# Fitting a nanobody to the strand and helix of a LytTR domain

An exposed strand edge is a demanding thing to bind. Its backbone groups already form hydrogen bonds with water, so a binder must replace those bonds with good geometry while also fitting the side chains nearby. This site, on an HTH LytTR-type domain-containing protein from Flavobacteriaceae, combines such a strand with a neighbouring helix and several leucines. The structures and binding effects described here all come from computation, so they are predictions and not measurements.

Target sequence: MTISGKNKSETLKIFESDFVFAKAQQNYVDVYYKTEIGIEQKTFRNTLSNIMKQLPKAWQVHRSYLVNLDYLTSLEGNARKRFMRISETEETIPISQVYYEALHKRLSN

Starting nanobody: QVQLQESGGGLVQAGGSLRLSCTTSGLGEGILQVSWFRQAPGEEREFVGAINLVRGTTDYADSVKGRFTISRDNAKNTFYLQMNSLKTEDTAVYYCAASHSVDVRRVEEYNYWGQGTQVTVSS

Residues are numbered sequentially along each chain, without an antibody numbering scheme. At the start, the binder's CDR3 loop pairs with the target strand at T73 and L75. CDR1 reaches both that strand and the target helix carrying Y100 and H104, while CDR2 rests on target L69, L72 and L107. Binder framework residues R72 and N74 hydrogen-bond to the end of the target chain. Every edit is made to the binder, and each trial is compared with the current lead, initially this starting design.

## Around the CDR1 loop

Trial 1 changes E to D at position 29 in CDR1, where the glutamate only grazes target Y100 and H104. Computed binding stays about level. The shorter aspartate forms a salt bridge with target R82, but an exposed ion pair competes with water, which may explain the lack of gain. E29 stays.

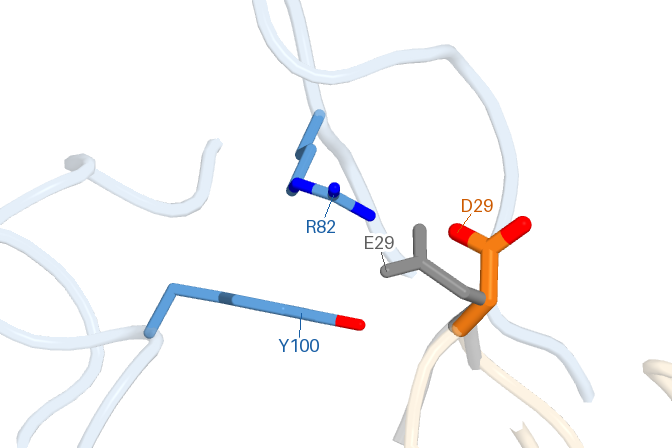
E to D at position 29 is shown near target R82 and Y100, with the old side chain gray, the new one orange and target residues blue. Each close-up shows one of several predicted models, with close polar atoms joined by dashes; only those that persist from model to model count as bonds in the text.

Trial 2 pairs E to Y at position 29 with S to N at position 101 in CDR3, whose serine lightly brushes target T73 and S74. Computed binding goes down. The model cannot place this variant reliably, and either the swap of an acid for a ring or the larger amide could be responsible.

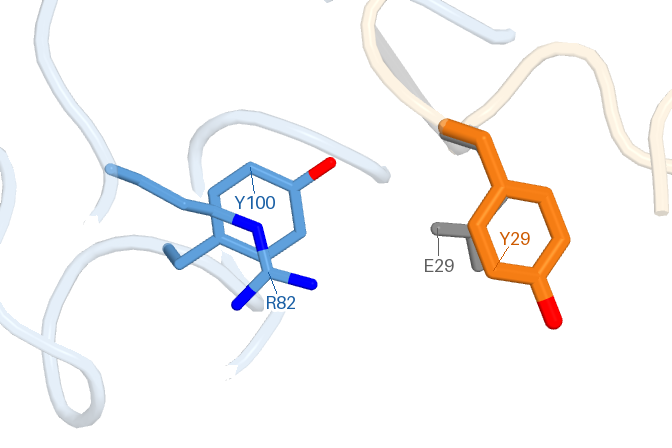
E to Y at position 29 appears with target R82 and Y100.

Trial 3 changes L to P at position 32, a CDR1 leucine nestled against target L72, S74 and L75. Computed binding drops steeply, and no dependable binding arrangement emerges. Proline offers less hydrophobic reach and restricts the backbone, so it probably disturbs both packing and loop shape.

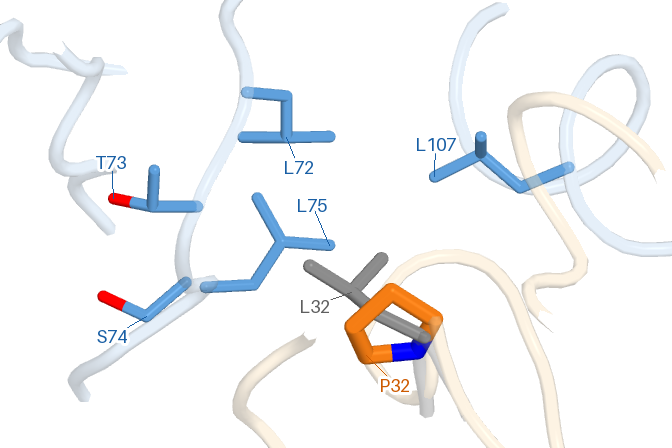
L to P at position 32, overlaid on the earlier design's pose, is shown with target L72, T73, S74, L75 and L107.

Trial 4 combines G to P at position 28 with E to D at position 29. The glycine's backbone hydrogen-bonds to target Y100 and H104, which the glutamate just skims. Computed binding goes down, leaving the placement uncertain. Since the aspartate alone is neutral, suspicion falls on proline, whose ring may hold the backbone in an unsuitable shape.

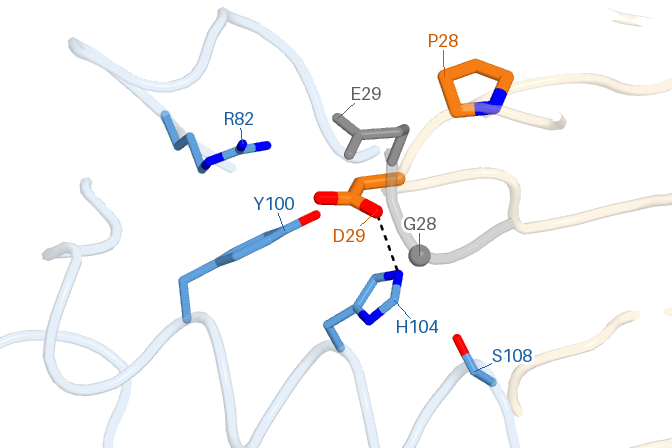
G to P at position 28 and E to D at position 29 appear with target R82, Y100, H104 and S108.

## The strand edge and the leucine patch

Trial 5 changes R to N at position 55 in CDR2, where arginine hydrogen-bonds to the backbone of target D70. Computed binding falls, and the variant has no well-defined position on the target. Asparagine can also donate hydrogen bonds, but it is uncharged and may be too short to reach.

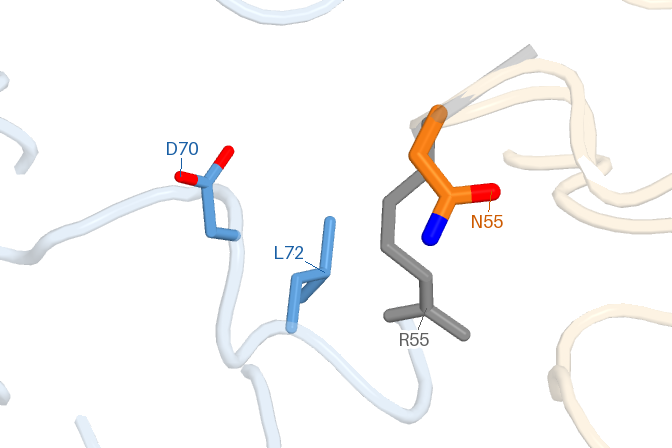
R to N at position 55 is shown with target D70 and L72.

Trial 6 changes V to E at position 102 in CDR3. The valine lies against target T73, and their backbones share a hydrogen bond. Down goes computed binding, by a large margin. No trustworthy complex results, but valine's branched shape favors strand geometry, and glutamate likely weakens that preference while bringing charge to a close contact.

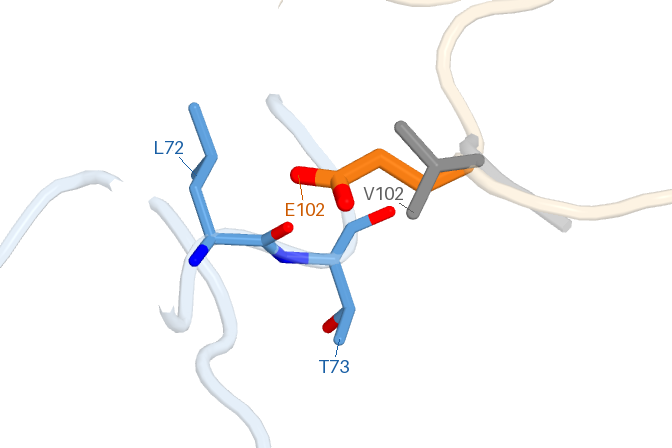
V to E at position 102, overlaid on the earlier design's pose, appears with target L72 and T73.

Trial 7 changes L to I at position 32, where leucine contacts target L72, S74 and L75. Computed binding goes up, and this design becomes the current lead. Isoleucine keeps those partners. Elsewhere, the backbone of binder V54 gains a hydrogen bond to target R106, and binder R72 gains one to the backbone of target L107. Branching closer to the backbone may seat the whole nanobody a little differently.

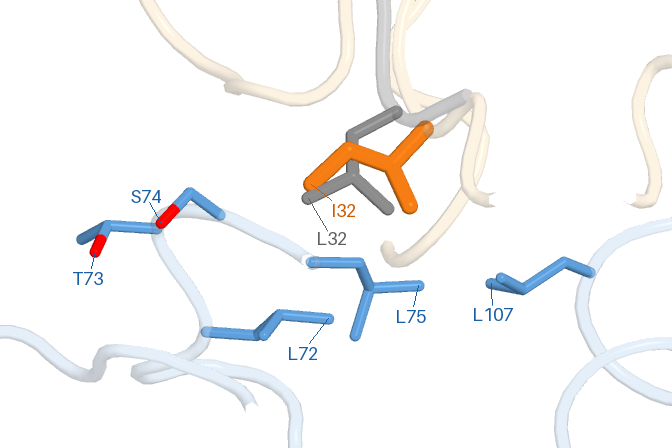
L to I at position 32 is shown among target L72, T73, S74, L75 and L107.

Trial 8 changes S to R at position 101, replacing the serine that brushes target T73 and S74. Computed binding hardly moves. Arginine lies along target S74, but any benefit may be offset by the cost of ordering a long, flexible chain. S101 is retained.

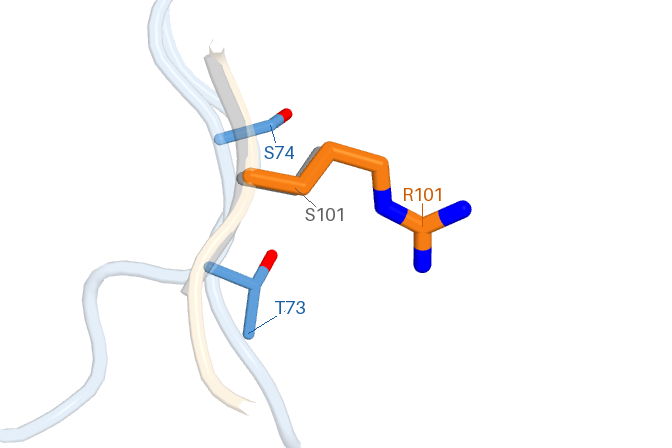
S to R at position 101 appears beside target T73 and S74.

Trial 9 makes two edits, L to D at position 53 in CDR2 and V to T at position 102. The leucine grazes target L107, while the valine pairs with target T73. Computed binding goes down sharply, with no reliable placement. Both edits add polarity where a nonpolar side chain meets the target, a plausible cost that cannot be assigned to either alone.

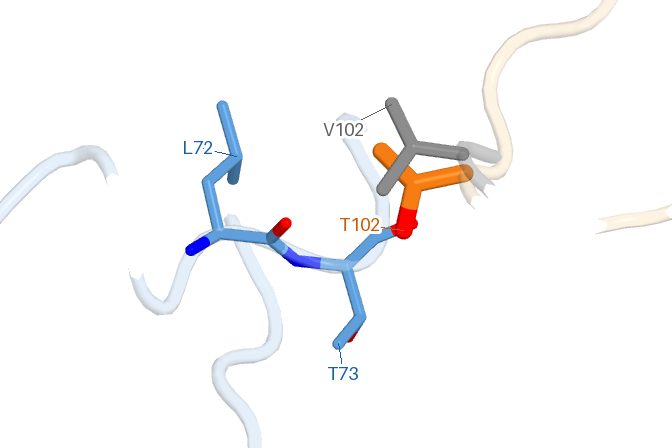
V to T at position 102, overlaid on the earlier design's pose, is shown with target L72 and T73.

## Along the target helix

Trial 10 changes G to W at position 30 in CDR1. In the current lead, this glycine's backbone hydrogen-bonds to target Y100. There is a large fall in computed binding, and the model finds no convincing fit. The loop probably runs too close to the target for a bulky ring, or needs a bend that glycine makes easily.

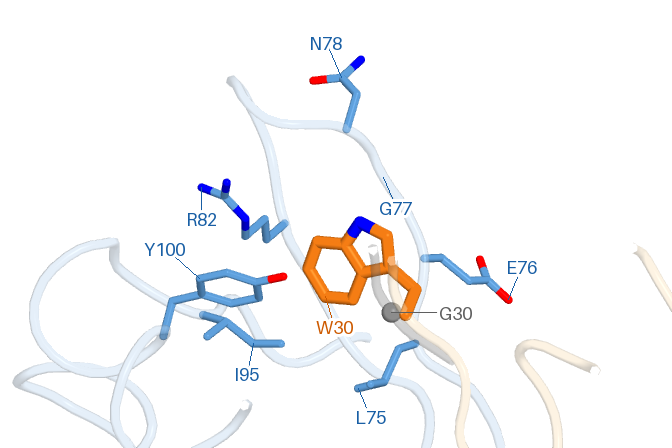
G to W at position 30 appears with target L75, E76, G77, N78, R82, I95 and Y100.

Trial 11 changes L to M at position 53, at the edge of target L107. Computed binding is essentially unchanged. Methionine makes the same glancing contact, suggesting that a flexible hydrophobe of similar size does the same job. The current lead keeps L53.

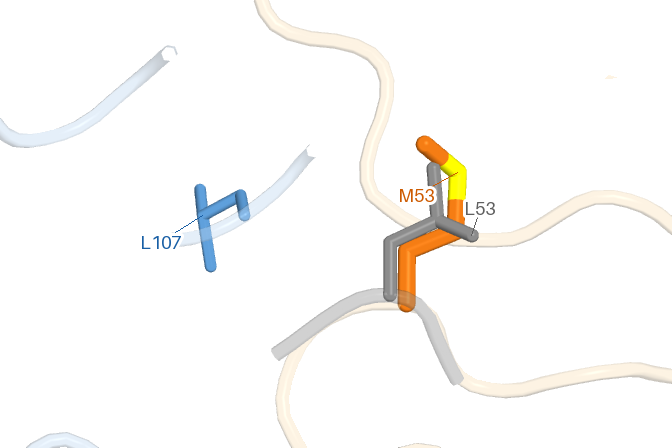
L to M at position 53 is shown near target L107.

Trial 12 changes G to R at position 28, whose backbone now hydrogen-bonds only to target Y100. Computed binding rises, and R28 joins I32 in the current lead. The backbone bond survives, and the new side chain rests against target H104. Arginine seems to add contact with the helix while allowing a backbone shape that proline may not.

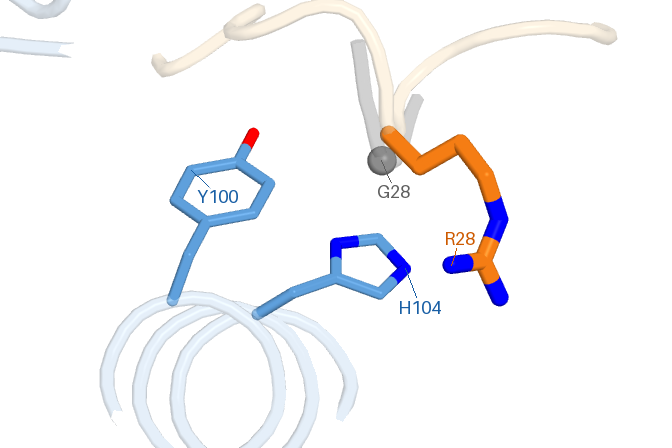
G to R at position 28 appears with target Y100 and H104.

Trial 13 changes V to I at position 54 in CDR2. The valine sits against target L69, L72 and L107, with a backbone hydrogen bond to target R106. Computed binding holds roughly steady. Isoleucine touches the same leucines but loses the hydrogen bond, so the extra carbon may merely trade one interaction for another. V54 remains.

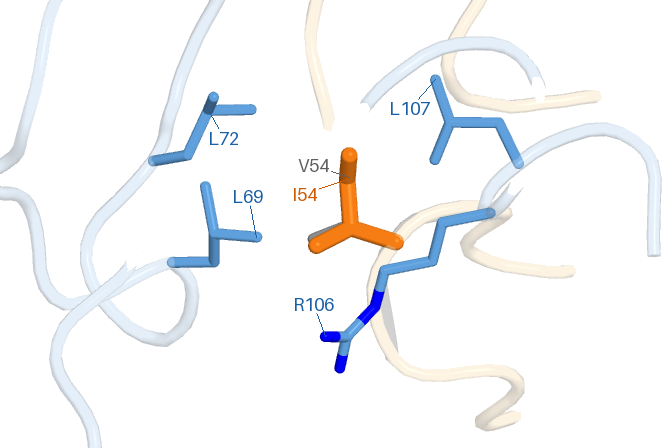
V to I at position 54 is shown among target L69, L72, R106 and L107.

## The loops at the rim of the interface

Trial 14 joins G to S at position 30 with S to Y at position 101. The glycine bonds to target Y100, and the serine skims the target strand. Computed binding goes far down, and the complex is poorly defined. Position 101 has accepted bulky arginine, which hints that losing glycine is the problem, though tyrosine is not cleared.

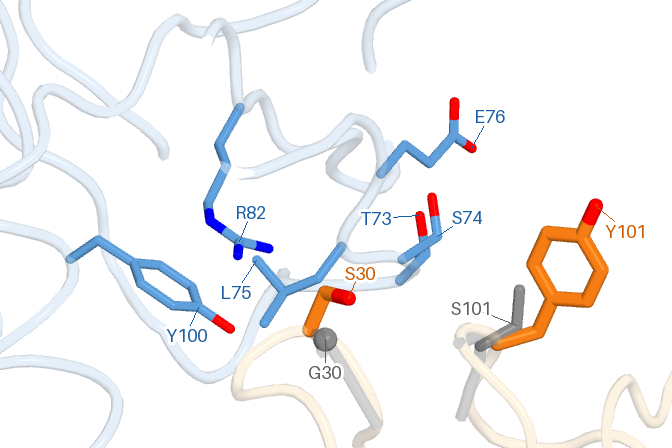
G to S at position 30 and S to Y at position 101, overlaid on the earlier design's pose, appear with target T73, S74, L75, E76, R82 and Y100.

Trial 15 combines L to I at position 53 with S to G at position 101. The old residues have only slight contact, with target L107 and with target T73 and S74 respectively. Computed binding falls heavily, and no placement is dependable. Isoleucine might distort CDR2, or glycine might loosen the strand-pairing stretch of CDR3, but this trial cannot separate them.

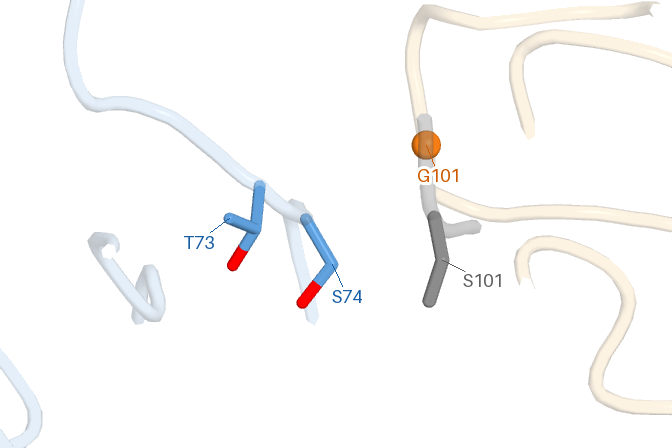
S to G at position 101 is shown with target T73 and S74.

Trial 16 changes L to M at position 27 in CDR1 and S to A at position 99 in CDR3. The leucine grazes target H104, and the serine has no lasting target contact. Computed binding goes up, so both edits enter the current lead. Methionine still only grazes that histidine, and alanine makes no steady contact either. The contacts do not explain the gain, and neither edit can claim it alone.

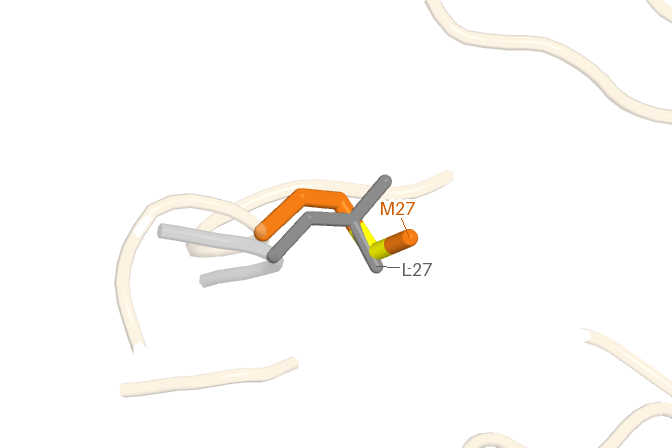
L to M at position 27 is shown, with no target residue close enough to draw.

Trial 17 pairs E to L at position 29 with G to S at position 30. In the current lead, the glutamate forms a salt bridge with target R82, and the glycine bonds to target Y100. The result is a steep drop in computed binding, without a credible docking arrangement. Leucine cannot make the ion pair, and serine may crowd or strain the loop. Either could contribute.

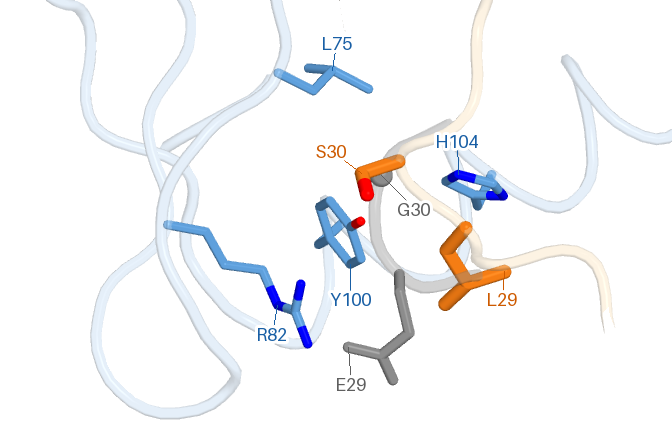
E to L at position 29 and G to S at position 30 appear with target L75, R82, Y100 and H104.

Trial 18 changes L to V at position 53, where leucine lightly touches target L107. Computed binding goes down, even though valine sits more fully against that residue. Contact alone therefore does not explain the result. Branching next to the backbone may suit this position poorly, which would fit both the tolerance of methionine and the drop in the isoleucine-containing pair.

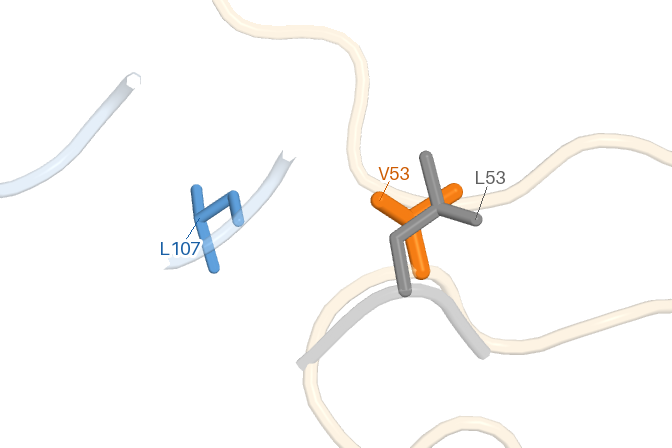
L to V at position 53 is shown beside target L107.

## The assembled interface

The best design is the one from trial 16, carrying M27, R28, I32 and A99. Its computed binding is far above that of the start, although the modelled interface is only moderately confident. In this model, binder R28 also forms a salt bridge with target E101.

Final nanobody: QVQLQESGGGLVQAGGSLRLSCTTSGMREGIIQVSWFRQAPGEEREFVGAINLVRGTTDYADSVKGRFTISRDNAKNTFYLQMNSLKTEDTAVYYCAAAHSVDVRRVEEYNYWGQGTQVTVSS

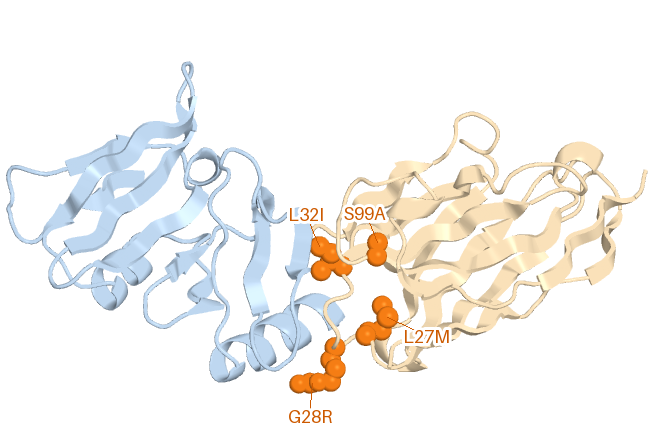
The whole final complex shows the target in pale blue, the binder in pale orange and the side chains that differ from the start as orange spheres.

## What this target wants

The predictions favor backbone pairing along the target strand, with binder H100 bonded to target L75 and nonpolar V102 against target T73. They also favor branched hydrophobes beside the target's leucines: isoleucine at binder position 32, against target S74 and L75, and valine or isoleucine at position 54, against target L69, L72 and L107.

Along the helix, the preferred pattern is binder R28 reaching target E101 and H104, with the backbones of binder R28 and G30 bonded to target Y100. An acid at binder position 29 can pair with target R82, and a long donor such as binder R55 reaches the backbone of target D70. Framework R72 and N74 contact the end of the target chain, though no trial tests them. Binder position 53 accepts leucine or methionine, position 101 accepts serine or arginine, and M27 and A99 are supported only as a pair.

The predictions argue against proline at binder positions 28 and 32, glutamate at 102, asparagine at 55 and valine at 53. Every variant that replaces binder G30 shows a large drop in computed binding, so glycine is the favored choice there, although only tryptophan is tested alone.